Engineer: The target is sporulation protein YabP from an Oscillospiraceae bacterium: MDGGVFMQNNSIAAPQNIVMENRKNLRVSGVKDIDSFTETRIVLSTIMGELVIRGEDLHVTALDAETGDFSMTGNISSCVYSRKSVMDGPIKKLFR

The starting nanobody, numbered sequentially along its chain, is: EVQLVESGGGLVQAGGSLRLSCVASGIDLKYGETAWYRQPPGNERDWVATILLSRTRYADSVKGRFTVSRDNAKNTLYLQMNSLEPEDTATYYCWDYAHKIWGQGTLVTVSS

Computed backbone of the complex, before any changes:
């Protein structure tokens, strides 16, 4: 039984949006899980990589694992994708 | 209409246990961060415990003695309080961060 080819549209085309209002509210789509949360730091696993949010008085107002929708409030100082290992880019380019 | 209603408070001797309940209506507790706070007589409200999905966090003063949990089918937040001390005497409130709403509170008195 071939489970089908999902590459044509569904998972590849799913966009991620990050919307911050007044540095007080943040909504993120494409969230897979929350790795940790405190009042100063929230770490999200997302379809586009790890997203780290820093601030004060941070609280999660919604996280729906089925839809991937996340929202939070607080005094937000930064919202940054964390650096990941990039082992394969330049070396592969040289041997093409 | 969004409402939180606490219950289960009462008078208990030091070393005893109580379980508090917070029944929510008009909101679904399973998606957001909710918490227990307490207000000792003559003092400000202090954070006690938080639950988000299956993750929990506790104030140092209650860690190991209190357990927060949620029953999604009953839309109810619980606080199991064990090894109670006189310093735990307070009015206990549940709080919903999404809607910024408190319940009316339930009084816990721990006698020595």
């Amino acid at each position: 039984m071939d489970g089908g080819v999902f590459m044509q549209n569904n998972s590849i085309a799913a966009p991620q949006n990050i919307v911050m209002e007044n540095r007080k509210n943040l909504r993120v789509s494409g969230v897979k899980d929350i790795d940790s949360f405190t009042e100063t730091r929230i770490v999200l696993s997302t379809i586009m990589g790890e997203l780290v949010i820093r601030g004060e008085d941070l609280h999660v107002t919604a996280l729906d694992a089925e839809t991937g929708d996340f929202s939070m409030t607080g005094n937000i100082s930064s919202c940054v994708y964390s650096r990941k290992s990039v082992m394969d880019g330049p070396i592969k380019k040289l041997f093409r | 209409e969004v409402q939180l209603v606490e219950s289960g408070g009462g008078l208990v001797q030091a070393g005893g246990s109580l379980r508090l309940s917070c029944v929510a209506s008009g909101i679904d507790l399973k998606y957001g961060e909710t918490a227990w706070y307490r207000q000792p007589p003559g003092n400000e409200r202090d954070w006690v415990a938080t639950i988000l999905l299956s993750r929990t966090r506790y104030a140092d003063s209650v860690k190991g003695r209190f357990t927060v949990s949620r029953d999604n089918a009953k839309n109810t937040l619980y606080l199991q309080m064990n090894s109670l001390e006189p310093e735990d005497t307070a009015t206990y409130y549940c709080w919903d961060y999404a809607h910024k709403i408190w319940g009316q509170g339930t009084l816990v008195t721990v006698s020595s």

Analyst: All structures here, and all verdicts on whether binding rises, falls or holds, are computed rather than measured.

Engineer: The first trial is T50N, in the binder's CDR2, where Thr50 rests against the target's Phe37. What happens?

Analyst: It ranks worse than the starting design, which remains the current lead. The variant has no reliable pose, so its contacts are unknown. Asparagine lacks threonine's methyl group, and its polar amide is probably a poorer neighbour for an aromatic ring.

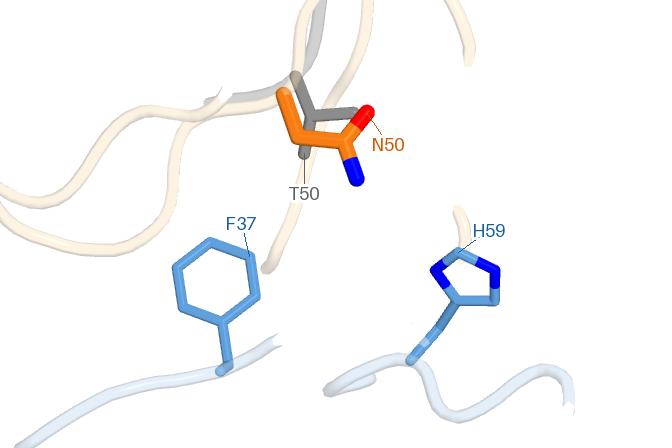
T50N near the target's Phe37 and His59, with the old side chain gray, the new one orange and target residues blue. These views use one predicted model apiece and draw its polar contacts as dashes; the description keeps to bonds found in a majority of the models.

Engineer: What about Y97W in CDR3? The binder's Tyr97 lies against the target's His59.

Analyst: Predicted binding is stronger, and this becomes the current lead. Trp97 keeps the packing on His59 and adds a hydrogen bond to it. The indole offers both a broad face and an NH donor, which plausibly suits a histidine partner.

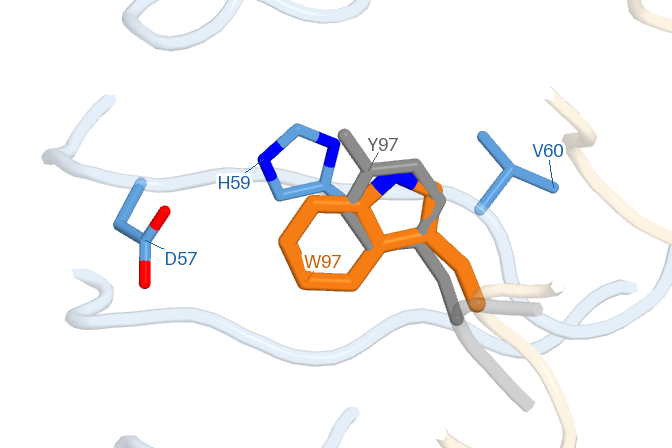
Y97W with the target's Asp57, His59 and Val60.

Engineer: Next is E33D in CDR1. The binder's Glu33 touches the target's Phe37, His59 and Val60. It also hydrogen bonds to His59 and to Val60's backbone, including a main-chain pairing.

Analyst: The variant is expected to be a much weaker binder, and it cannot be placed with confidence. Aspartate keeps the charge but is one methylene shorter, so the likely problem is reach: the carboxylate may fall short of its partners.

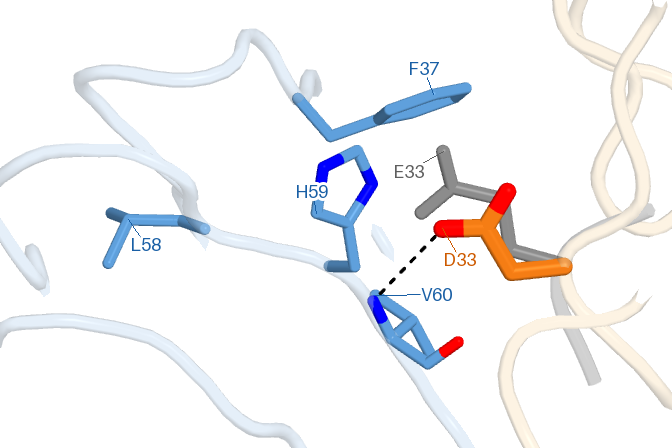
E33D among the target's Phe37, Leu58, His59 and Val60.

Engineer: And K100S in CDR3, where the binder's Lys100 only grazes the target's Thr73?

Analyst: The modelled interface deteriorates. Ser100 makes no lasting contact with the target. Elsewhere in the binder, Glu33 loses its packing on Phe37, Leu53 loses Leu63, and Arg55 trades Ile34 for Phe37. Lysine's faint contact hardly explains this, but the distant changes suggest a shift in how the binder sits.

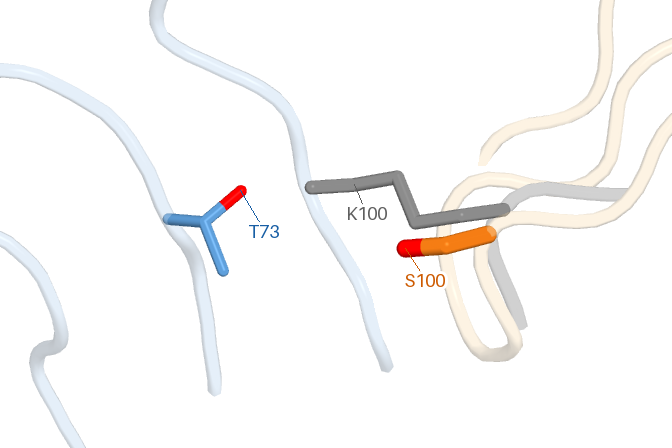
K100S beside the target's Thr73.

Engineer: How does W97N fare? It replaces the binder's tryptophan that packs and hydrogen bonds with the target's His59.

Analyst: It ranks far worse, with no dependable pose. Asparagine can donate a hydrogen bond too, but it is short and has no ring. Since tyrosine and tryptophan both pack here, an aromatic surface seems to be the main requirement.

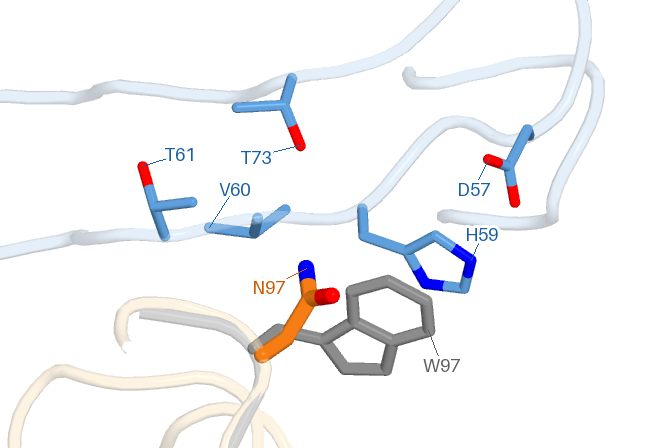
W97N laid onto the earlier design's pose, with target residues including His59, Val60 and Thr61.

Engineer: Next door in CDR3, the binder's Ala98 sits against the target's Thr61. What does A98V do?

Analyst: It is predicted to weaken binding sharply, and the binder's placement becomes uncertain. Valine adds two methyl groups close to the backbone. If alanine already fills the space beside Thr61, that bulk could push the partners apart or distort the loop.

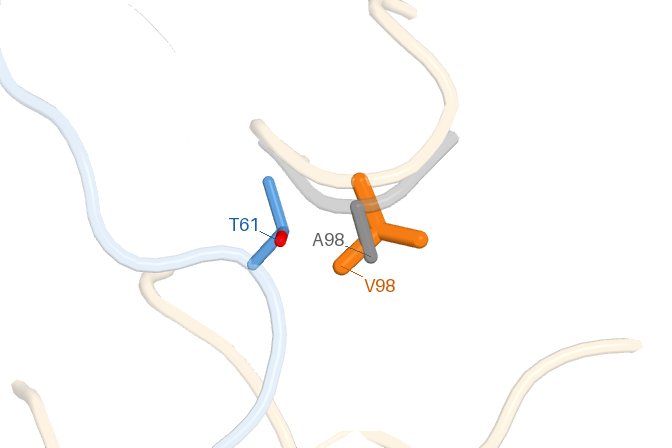
A98V next to the target's Thr61.

Engineer: Now L53F together with A98V. The binder's Leu53, in CDR2, packs against the target's Leu63, and Ala98 against Thr61.

Analyst: The pair ranks far below the current lead and gives no trustworthy pose. A98V does much the same alone, so little can be learned about phenylalanine at position 53, except that it does not rescue the valine.

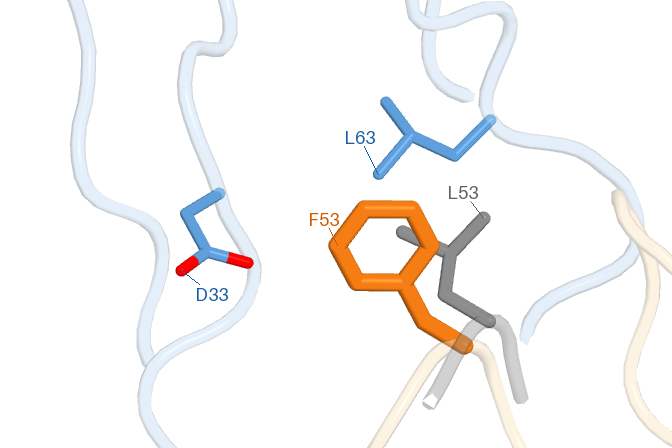
L53F with the target's Asp33 and Leu63.

Engineer: What about L53Q alone, at that same contact between the binder's Leu53 and the target's Leu63?

Analyst: The modelled interface improves, so Gln53 joins Trp97 in the current lead. Glutamine still packs against Leu63 and now hydrogen bonds to its backbone. The methylenes apparently preserve enough nonpolar contact while the amide finds a partner. Even a hydrophobic target residue has polar main-chain atoms to offer.

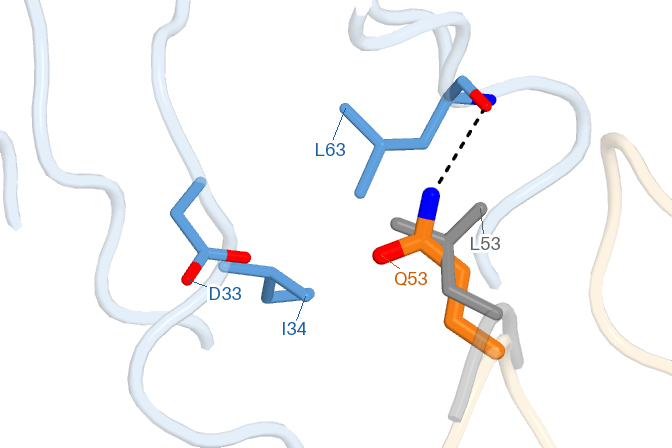
L53Q near the target's Asp33, Ile34 and Leu63.

Engineer: The next trial combines E33W and Q53V. The binder's Glu33 bonds to the target's His59 and Val60 and touches Phe37, while Gln53 holds Leu63.

Analyst: Predicted binding is much weaker, and no pose is convincing. Tryptophan would put a bulky ring where a carboxylate fits, and valine has no side-chain group for hydrogen bonding. Either could hurt, and this trial cannot divide the blame.

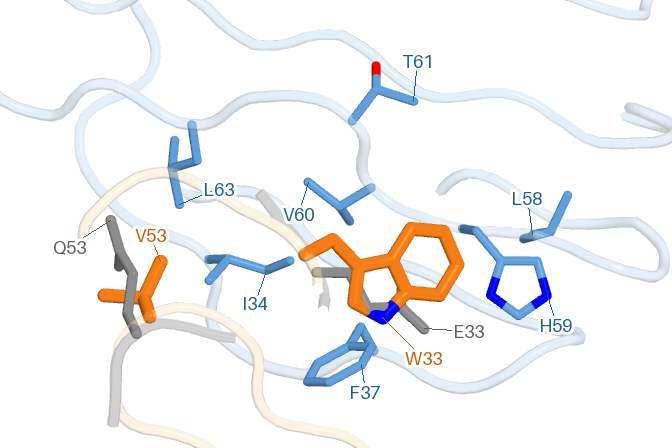
E33W and Q53V laid onto the earlier design's pose, with target residues including Phe37, His59, Val60 and Leu63.

Engineer: What does R57D bring? In CDR2, the binder's Arg57 lies along the target's Phe37 and Thr38 and hydrogen bonds to Phe37's backbone.

Analyst: This variant is expected to be a far weaker binder. Asp57 keeps no steady contact with the target, probably because it lacks arginine's length and hydrogen bond donors. Its negative charge might also be unwelcome near the target's Glu39.

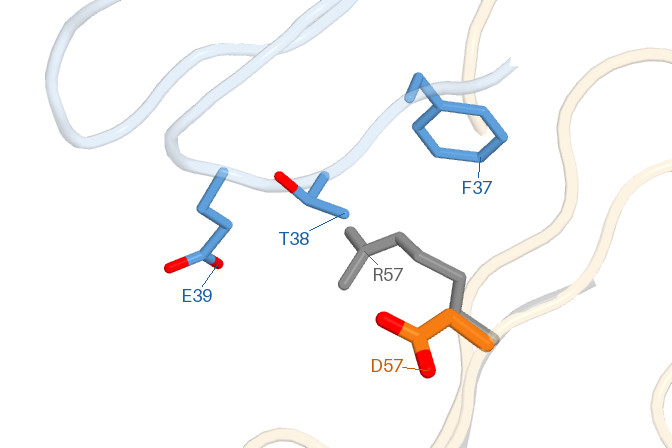
R57D with the target's Phe37, Thr38 and Glu39.

Engineer: Then Y31D with R55Y. In CDR1, the binder's Tyr31 touches the target's Ala62 and Asp64 and pairs backbones with Leu63. In CDR2, Arg55 packs on Ile34 and Asp35 and hydrogen bonds to both backbones.

Analyst: The modelled interface deteriorates badly. Asp31 keeps the main-chain bond but loses the packing. Tyr55 keeps the bond to Asp35's backbone, lets go of Ile34 and leans on Phe37. The pair adds negative charge near Asp64 and removes positive charge near Asp35, which may be costly, though neither substitution is isolated.

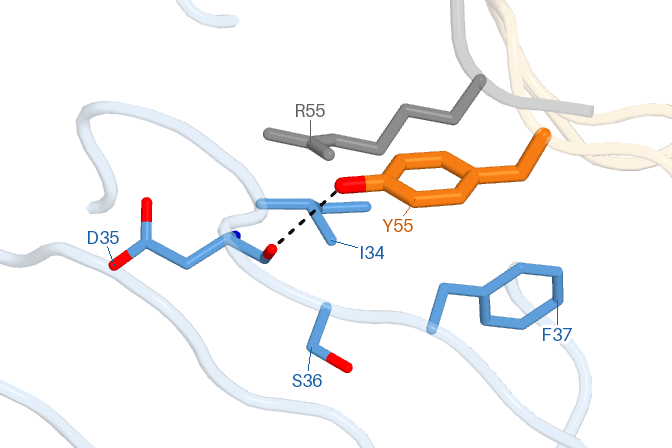
R55Y beside the target's Ile34, Asp35, Ser36 and Phe37.

Engineer: How about L52Y with W97Y? The binder's Leu52, in CDR2, nestles among the target's Ile34, Phe37 and Val60, and Trp97 packs and bonds with His59.

Analyst: Together they rank far worse, and the pose is unresolved. Returning to Tyr97 undoes an earlier gain, but the starting design accommodates that residue. This suggests that tyrosine at 52 adds trouble, perhaps by crowding the hydrophobic patch, although it is not tried alone.

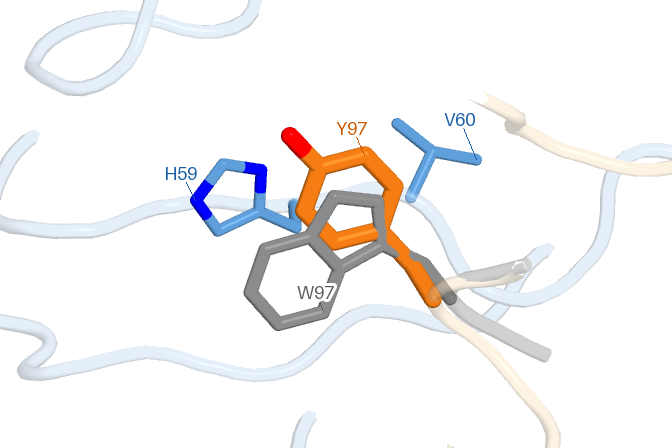
W97Y laid onto the earlier design's pose, with the target's His59 and Val60.

Engineer: Next come Y31V and Q53V. The binder's Tyr31 covers the target's Ala62 and Asp64, and both it and Gln53 bond to Leu63's backbone, with Gln53 also packing there.

Analyst: These are predicted to weaken binding. Val31 retains the main-chain bond and Ala62 but loses Asp64. Val53 loses the hydrogen bond and only brushes Leu63, and the binder's Arg55 no longer packs on Ile34. Both valines seem too short, with their shares unknown. Q53V is less damaging in this company than with E33W, which casts suspicion on that tryptophan.

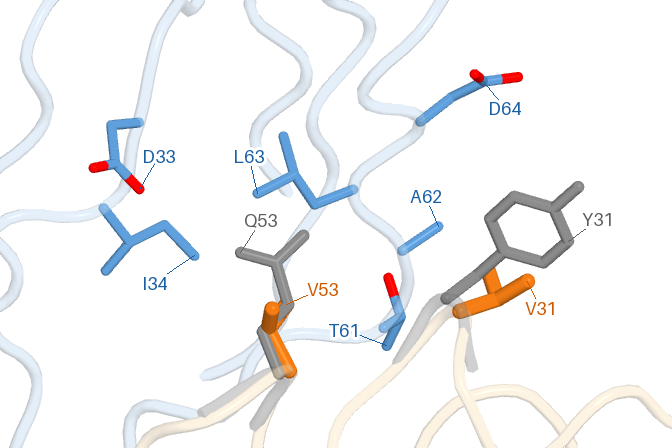
Y31V and Q53V with target residues including Ala62, Leu63 and Asp64.

Engineer: What about L52M by itself, where the binder's leucine meets the target's Ile34, Phe37 and Val60?

Analyst: Predicted binding is far weaker. Yet Met52 keeps all those partners and also reaches Leu63, while the binder's Arg55 loses its packing on Ile34. The contacts do not explain so large a drop. Possibly a flexible, unbranched chain fits less snugly than a compact, branched one.

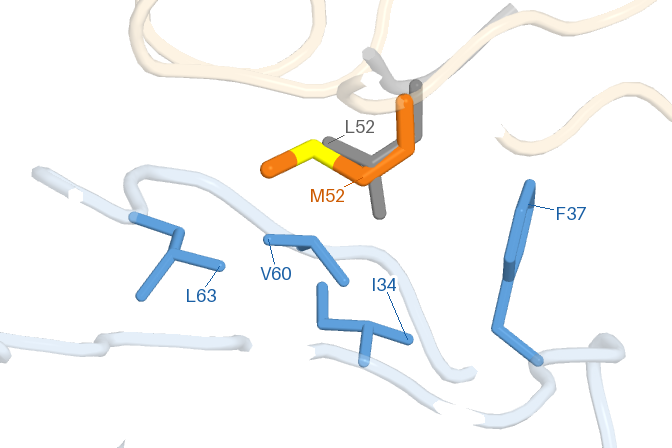
L52M among the target's Ile34, Phe37, Val60 and Leu63.

Engineer: In CDR1, the binder's Gly32 just skims the target's Val60, Thr61 and Ala62. How does G32Y do?

Analyst: It ranks worse. Tyr32 does pack against Thr61 and Ala62, but the binder's neighbouring Glu33 loses its main-chain bond to Val60. Glycine probably lets the two backbones lie close, and the added packing does not seem to repay disturbing them.

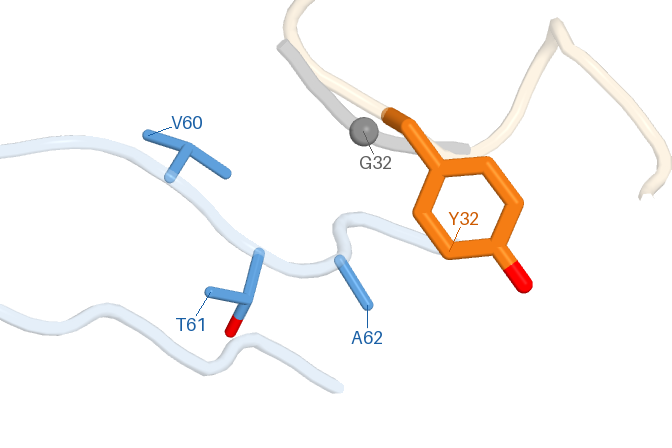
G32Y alongside the target's Val60, Thr61 and Ala62.

Engineer: And E33T? That again replaces the binder's glutamate that touches the target's Phe37 and bonds to His59 and Val60.

Analyst: It is expected to be a much weaker binder, with no settled pose. Threonine can hydrogen bond but is short and uncharged. Taken with aspartate's result, this suggests that neither polarity nor charge is enough without glutamate's reach.

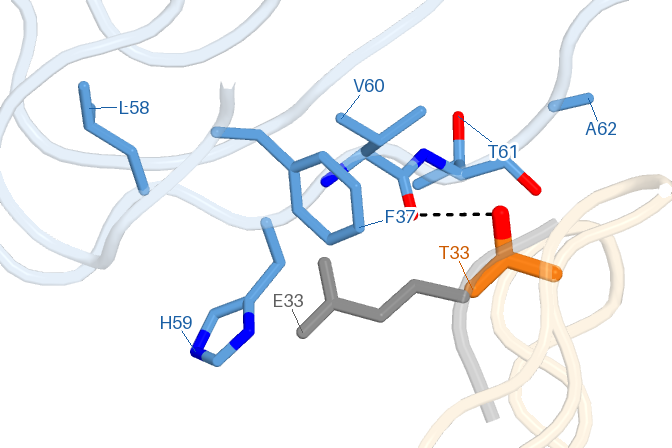
E33T with target residues including Phe37, His59 and Val60.

Engineer: Now L52I with R55K. The binder's Leu52 contacts the target's Ile34, Phe37 and Val60, and Arg55 packs and makes backbone hydrogen bonds at Ile34 and Asp35.

Analyst: The pair is predicted to strengthen binding, and both enter the current lead. Ile52 keeps leucine's partners. Lys55 lies against Asp35 and Phe37 without arginine's hydrogen bonds, and the binder's Glu33 no longer packs on Phe37. The contacts give no clear reason for the gain, and neither substitution can take the credit alone. Both are conservative, keeping a branched hydrophobe on the patch and a positive charge near Asp35.

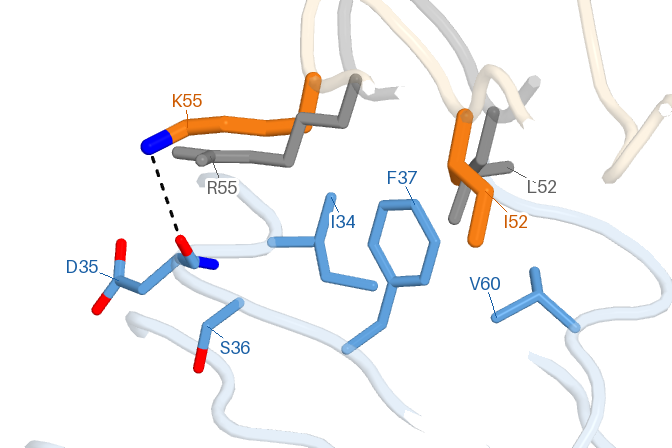
R55K and L52I with target residues including Ile34, Asp35, Phe37 and Val60.

Engineer: What happens with R57S, given the binder's Arg57 packs on the target's Phe37 and Thr38 and bonds to Phe37's backbone?

Analyst: It ranks far worse. Ser57 makes only a glancing contact with Phe37, and the hydrogen bond is gone. Neutral serine fares badly just as aspartate does, so losing arginine's long, positive side chain probably matters even without any added repulsion.

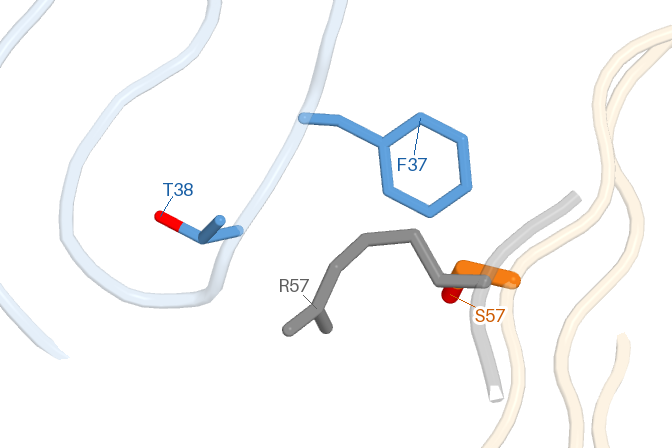
R57S beside the target's Phe37 and Thr38.

Engineer: Which design is best overall?

Analyst: The one carrying L52I, L53Q, R55K and Y97W. It ranks far better than the start, and its interface is predicted with confidence. Its sequence is: EVQLVESGGGLVQAGGSLRLSCVASGIDLKYGETAWYRQPPGNERDWVATIIQSKTRYADSVKGRFTVSRDNAKNTLYLQMNSLEPEDTATYYCWDWAHKIWGQGTLVTVSS

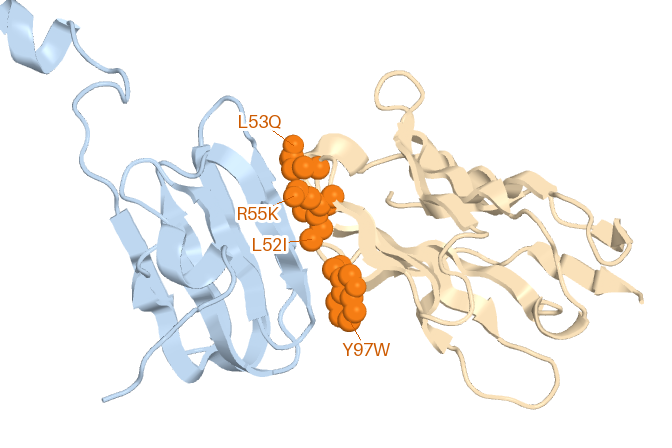
The final complex, with the target pale blue, the binder pale orange and side chains that differ from the start as orange spheres.

Engineer: So what does this target want from a binder?

Analyst: The predictions favor a binder that grips two mostly strand-forming stretches of the target, Ile34 to Thr38 and His59 to Asp64.

On the first, they favor a branched aliphatic residue at binder position 52, covering Ile34 and Phe37 along with nearby Val60. Around it go Thr50 against Phe37, a positive side chain at 55 near Asp35, and Arg57 reaching Phe37's backbone and Thr38.

On the second, they favor the binder's Glu33 bonding to His59 and Val60's backbone, and an aromatic residue at 97 against His59, preferably tryptophan. The target's Leu63 offers backbone hydrogen bonds to the binder's Gln53 and to the main chain of Tyr31.

The predictions argue against shortening the binder's side chains at 33, 57, 97 or 100, enlarging Gly32 or Ala98, and using asparagine at 50 or methionine at 52. Extra contacts alone are a poor guide here. The clearest modelled gains come from side chains that keep their existing packing and add a hydrogen bond.